# Nanobody Replacements Against a GGDEF Domain-Containing Protein

The target is a GGDEF domain-containing protein from Bacillales.

Target sequence: MKVEEALKIVYENTIGDNSILRELRGGKGLNQQSYKLLIEAMKKLIEEYKDKSEVPKKLALCFVDINNYFYFNKGKYTEEEEKELEDAVHEISYLAEKLFA

Starting nanobody, numbered sequentially along the chain: QWQLVESGGGLVQAGGSLRLSCTASGFTIGNAWLGWYRQTAGNEREWVAFILGPKAIIYADSVKGRFTISRDNAKNTVYLQMNSLKPEDTAVYYCAAIHLRARRISWGQGTPVTVSS

Folding the sequences together gives this model.
Amino acid sequence: MKVEEALKIVYENTIGDNSILRELRGGKGLNQQSYKLLIEAMKKLIEEYKDKSEVPKKLALCFVDINNYFYFNKGKYTEEEEKELEDAVHEISYLAEKLFA
Amino acid sequence: QWQLVESGGGLVQAGGSLRLSCTASGFTIGNAWLGWYRQTAGNEREWVAFILGPKAIIYADSVKGRFTISRDNAKNTVYLQMNSLKPEDTAVYYCAAIHLRARRISWGQGTPVTVSS
């Protein structure tokens, strides 16, 4: 995966119209393909920027309102689904912290 | 309890400078993403500057080149240095801390800044 492809995947899956984070907040569940691509893209970007002093402004902006995207409607998901969503939210949050460290 | 307390606001003439401070208590600022927002009467609160980490210090286009966000982890304090102030910078300025692991935002009570022409 190239750096430009990884950036596009993150942009589309955080601030895009049909982003995984907006779907989570909206009660539509977790799109597994999109989630896996987002995780792979974030890991690529962590590696790409580990020795650099700055990341693109647009990449940082994807996460400024991240708190609004991590909350989802309680009671709309089964107990099993909630656990899966919480695990996904924790992994995304962990990778975001590493990306900007 | 997690608190943020702003200080340093006031009245200043256009072209002047102010330095806002925001001191945290109850949590360590090194574990949070830190930012400044501002709000004018009748409008939504808008972000001004953020530190998401050492690689991601970002500014709104309206303040880029004039404002500088920084932090002092030893004093548990985040700063906003505001230079070349304009009347349109008049607002109440709010400090915010985004706690990713707790999924919470802490807000200060705000500090008014008035820039006179």

Every structure and binding outcome here is a computed prediction, with no experimental measurement behind it.

## Round 1

What does W33->F do in the binder's CDR1?

It is predicted to be harmless but brings no gain, so the parent sequence stays. W33 lies against target F63, A96 and F100, whereas phenylalanine reaches only F100. A smaller aromatic ring apparently suffices on this hydrophobic patch.

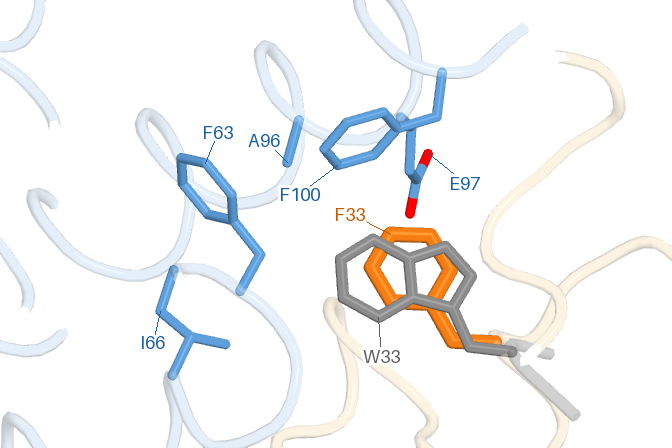
W33->F with target F63, A96 and F100, showing the old side chain in gray, the new in orange and target residues in blue. Throughout, dashed lines are the polar contacts of just the one model drawn; the description keeps to bonds found in a majority of the models.

## Round 2

How does K55->Y fare in CDR2?

Predicted affinity decreases sharply. K55 touches target K50, S53 and E54, pairs its backbone with those of V55 and F100, and hydrogen-bonds to the backbone of A101. The variant cannot be placed reliably, perhaps because a rigid ring does not fit where flexible lysine does.

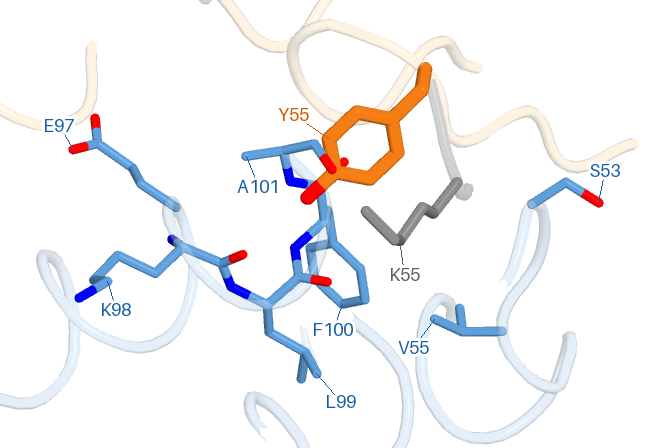
K55->Y laid onto the earlier pose, with target S53, V55, F100 and A101.

## Round 3

What follows from A56->L/I98->Y, in CDR2 and CDR3?

The pair is predicted to be very harmful. Binder A56 rests on target F100, while binder I98 only grazes target V64 and N67. Both replacements add bulk and may crowd the interface, but no dependable binding mode emerges, and neither can be blamed alone.

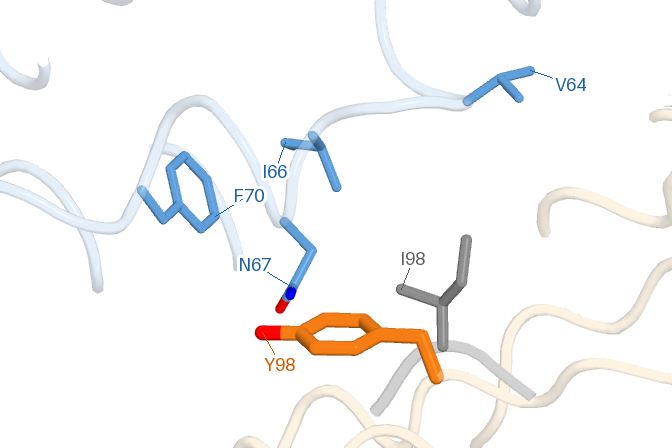
I98->Y laid onto the earlier pose, with target V64, I66, N67 and F70.

## Round 4

How does CDR2 respond to L52->P/P54->D?

Predicted affinity decreases greatly. Binder L52 covers target A60, V64 and F100, and binder P54 meets target A101. The variant's placement is uncertain. Relocating a proline could reshape the loop, and aspartate adds charge near the target's C-terminus, but these effects are not separated.

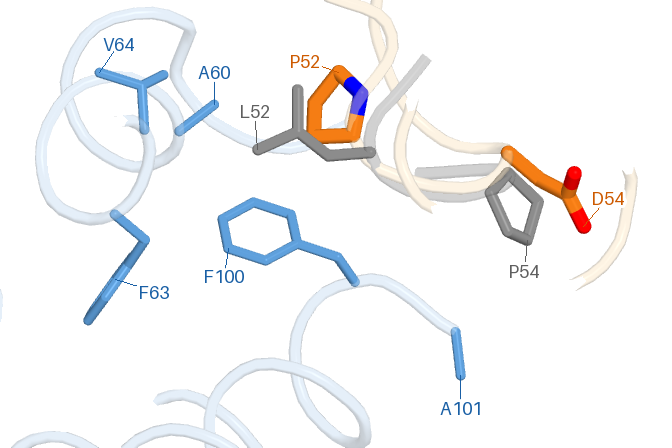
L52->P/P54->D with target A60, V64, F100 and A101.

## Round 5

What happens when W33->K puts a charge in CDR1?

This is predicted to be harmful. Lysine merely brushes target F63, I66 and A96, giving up tryptophan's contact with F100, and binder R101 loses its salt bridge to target E97. A charged chain probably covers this nonpolar surface poorly.

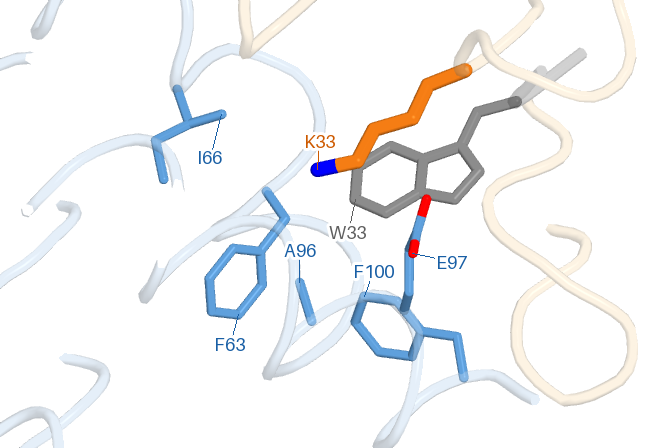
W33->K with target F63, I66, A96 and F100.

## Round 6

What is the effect of L52->Y in CDR2?

A large decrease in affinity is predicted. Tyrosine meets the same target residues as leucine, A60, V64 and F100, while contacts elsewhere are both gained and lost. The contacts do not explain so large a drop, though the bigger ring may strain the fit.

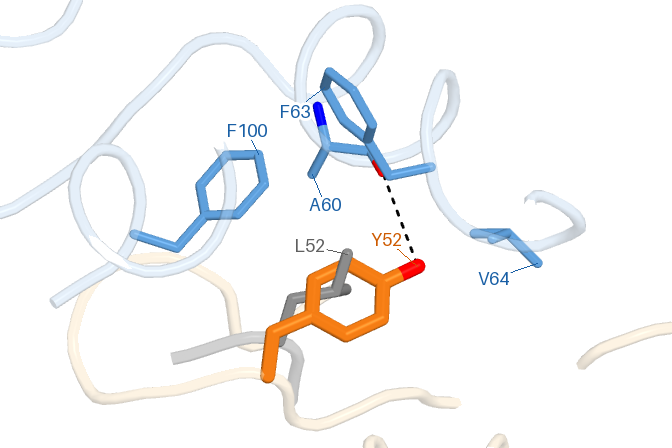
L52->Y with target A60, F63, V64 and F100.

## Round 7

Does R103->K in CDR3 make a difference?

Yes, predicted affinity decreases. Arginine leans on target V89, whereas lysine meets H90 instead. Since both are positive, the side chain's shape or reach seems to matter beyond its charge.

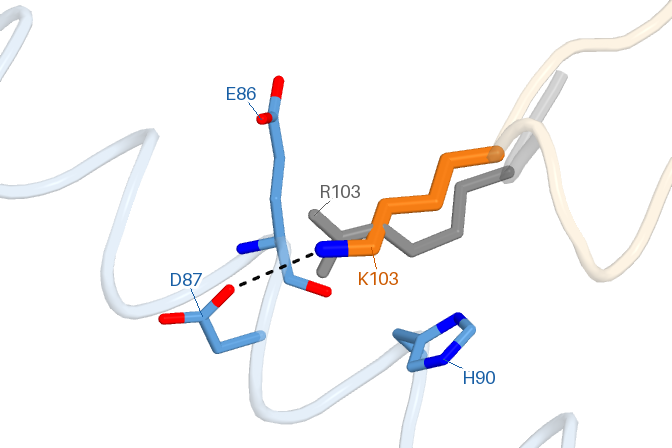
R103->K, with the old binder laid onto the new pose, beside target E86, D87 and H90.

## Round 8

Where does W33->A leave the design?

The replacement is predicted to be harmful. Alanine keeps none of tryptophan's contacts with target F63, A96 and F100, and binder L100 loses touch with target E97. Together with the phenylalanine and lysine results, this suggests that position 33 needs a sizeable nonpolar surface, such as a ring.

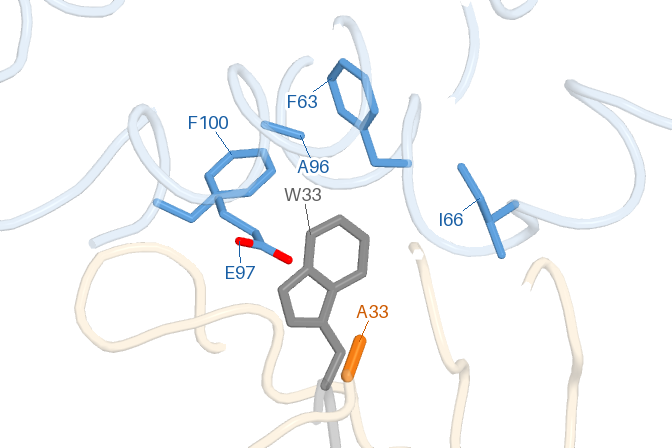
W33->A with target F63, A96, E97 and F100.

## Round 9

What comes of G53->L in CDR2?

Predicted affinity decreases steeply. Glycine just skims target F100, and the leucine variant finds no convincing position on the target. The loop may lack room for a side chain here, or need backbone angles that favor glycine.

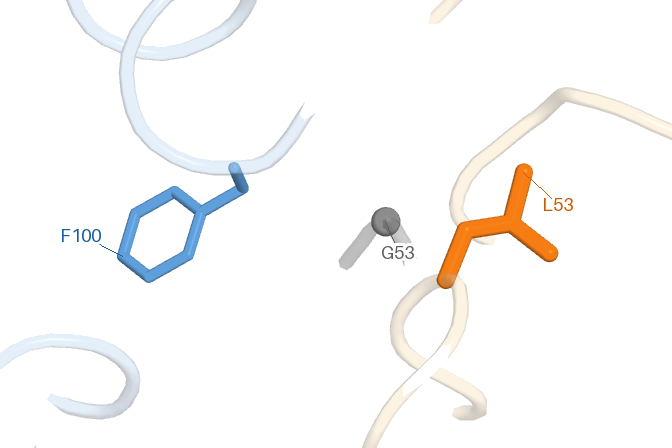
G53->L with target F100.

## Round 10

How does I58->V in CDR2 turn out?

Predicted affinity increases, and this becomes the parent sequence. Isoleucine touches target K57, A60 and L61, while valine keeps only L61. Binder W47 gains contact with target V64, and binder R101 settles against target E97, although some backbone hydrogen bonds disappear. The shorter side chain may let its neighbors seat better.

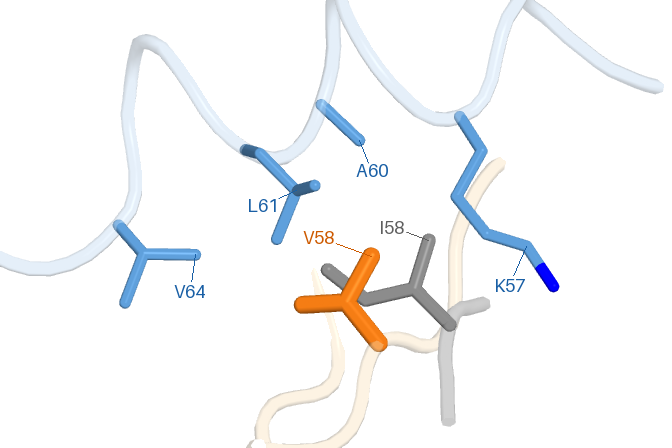
I58->V with target K57, A60, L61 and V64.

## Round 11

What does A56->W do in CDR2?

It is predicted to be very harmful. Alanine touches only target F100. Tryptophan also reaches target K52 through V55 and hydrogen-bonds to the backbones of F100 and A101, but the binder shifts and its W47 leaves target V64. The extra contacts probably come at the expense of the overall fit.

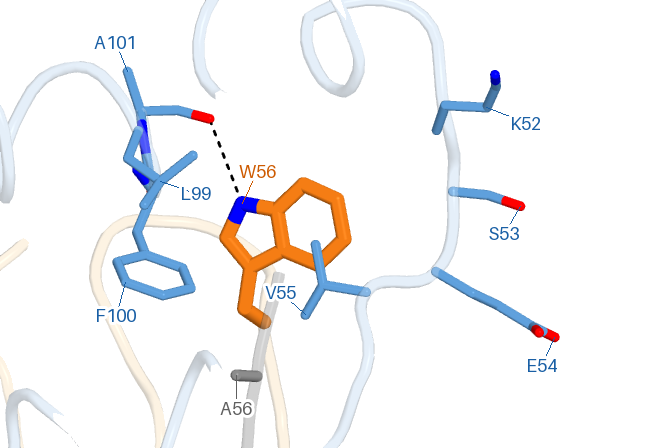
A56->W with target K52, S53, E54, V55, F100 and A101.

## Round 12

How does G53->S/R103->G, spanning CDR2 and CDR3, compare with the parent sequence?

Its predicted affinity decreases sharply. Serine gains a hydrogen bond to the backbone of target F100. Binder R103, which in this parent touches target V89 and forms a salt bridge with E86, gives way to a glycine that only grazes target F70. Lost CDR3 contacts and a strained CDR2 could both contribute.

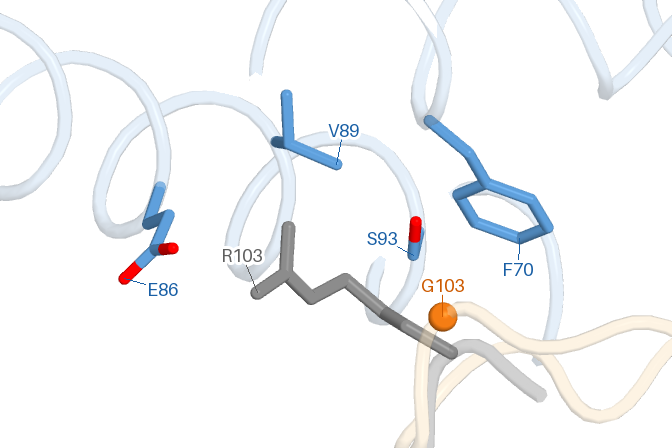
R103->G with target F70, E86, V89 and S93.

## Round 13

What results from I105->T in CDR3?

The replacement is predicted to be helpful and joins V58 in the parent sequence. Isoleucine simply rests against target N67, whereas threonine hydrogen-bonds to it. A hydroxyl plausibly suits that polar amide better, though contacts elsewhere also rearrange.

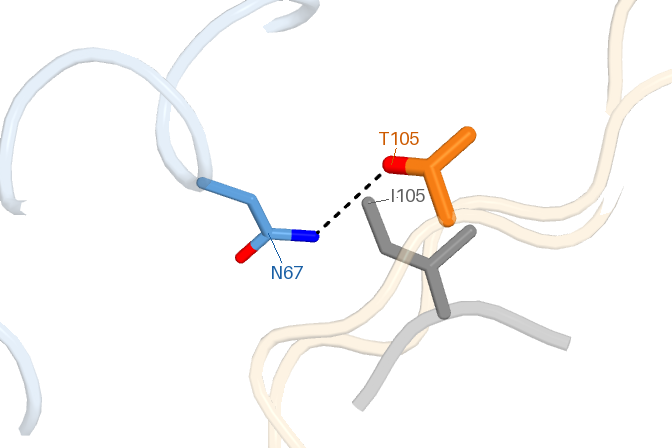
I105->T with target N67.

## Round 14

How does the binder take K55->W in CDR2?

Predicted affinity decreases greatly. Lysine's position anchors hydrogen bonds to the target backbone at K50, V55, F100 and A101, and with tryptophan no trustworthy complex is modelled. As with tyrosine, aromatic bulk seems incompatible with this network.

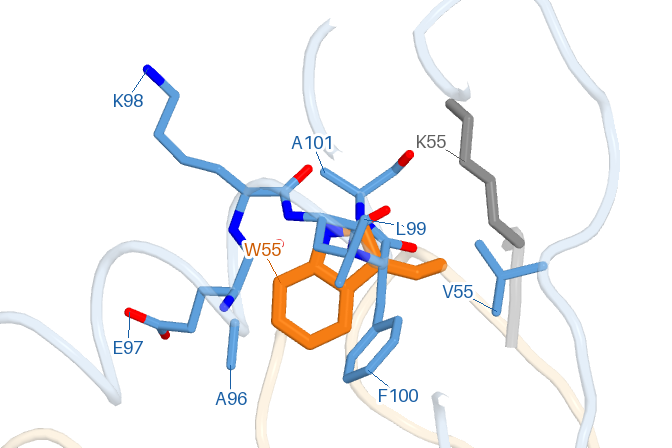
K55->W laid onto the earlier pose, with target V55, F100 and A101.

## Round 15

What does R103->G do on its own?

It is predicted to be harmful. The contacts with target E86 and V89 vanish, leaving a faint touch on N67. The drop is smaller than in round 12, suggesting that G53->S added harm there, although the parent sequences differ.

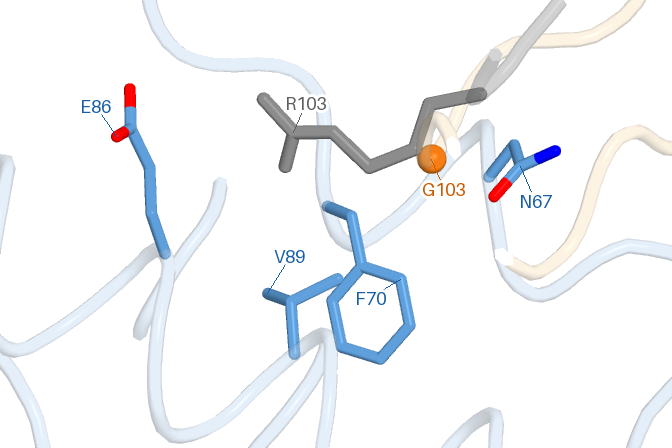
R103->G with target N67, F70, E86 and V89.

## Round 16

What is the outcome of P54->N/R103->L, in CDR2 and CDR3?

Predicted affinity increases, and both replacements are kept. Asparagine retains proline's contact with target A101 and adds a backbone hydrogen bond to F100, possibly through the amide hydrogen that proline lacks. Leucine gives up the salt bridge to target E86 but nestles against F70 and H90 as well as V89, a patch that may favor a nonpolar partner. Neither replacement can be credited alone.

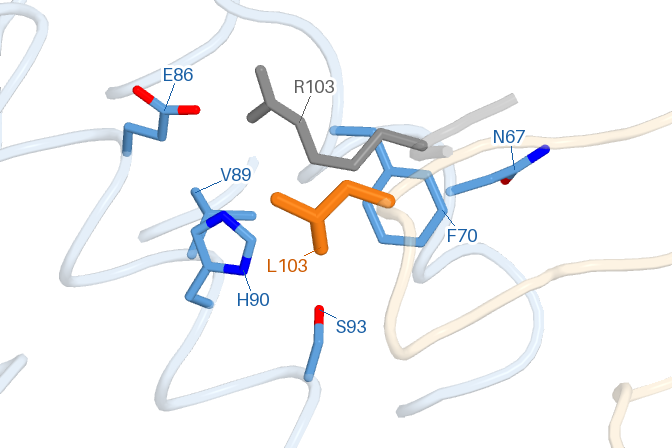
R103->L with target F70, E86, V89 and H90.

## What the target wants

The best design carries P54->N/I58->V/R103->L/I105->T, and its predicted affinity is far above that of the start.

Final sequence: QWQLVESGGGLVQAGGSLRLSCTASGFTIGNAWLGWYRQTAGNEREWVAFILGNKAIVYADSVKGRFTISRDNAKNTVYLQMNSLKPEDTAVYYCAAIHLRALRTSWGQGTPVTVSS

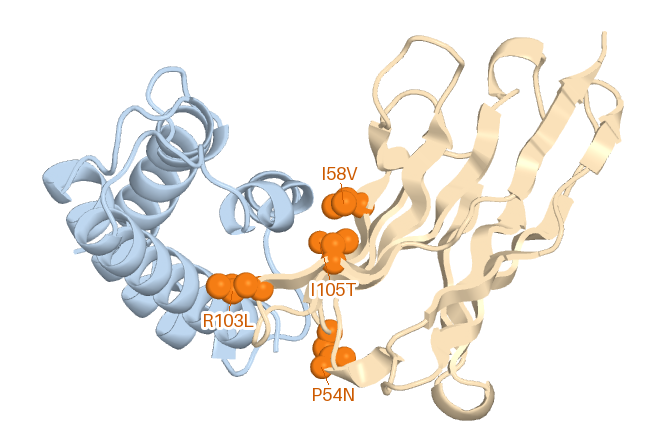
The final complex, with the target in pale blue, the binder in pale orange and side chains that differ from the start as orange spheres.

The predictions favor hydrophobic cover for target A60, L61, F63, V64, A96 and F100. The binder supplies it with an aromatic ring at 33, leucine at 52 and valine at 58, supported by W47 and F50, which are never varied. Binder K55 holds the target backbone around V55 and the C-terminus, with N54 alongside and small residues at 53 and 56.

In CDR3, the models favor leucine at 103, tested only together with N54, against target F70, V89 and H90, while binder R101 pairs with target E97. They also prefer threonine to isoleucine at 105, although its hydrogen bond to target N67 is not evident in the final complex.

The predictions argue against aromatics at binder position 55, tyrosine at 52, bulk at 53 or 56, alanine or lysine at 33, and glycine or lysine at 103. A side chain that preserves the overall fit appears to serve better than one that merely touches more of the target.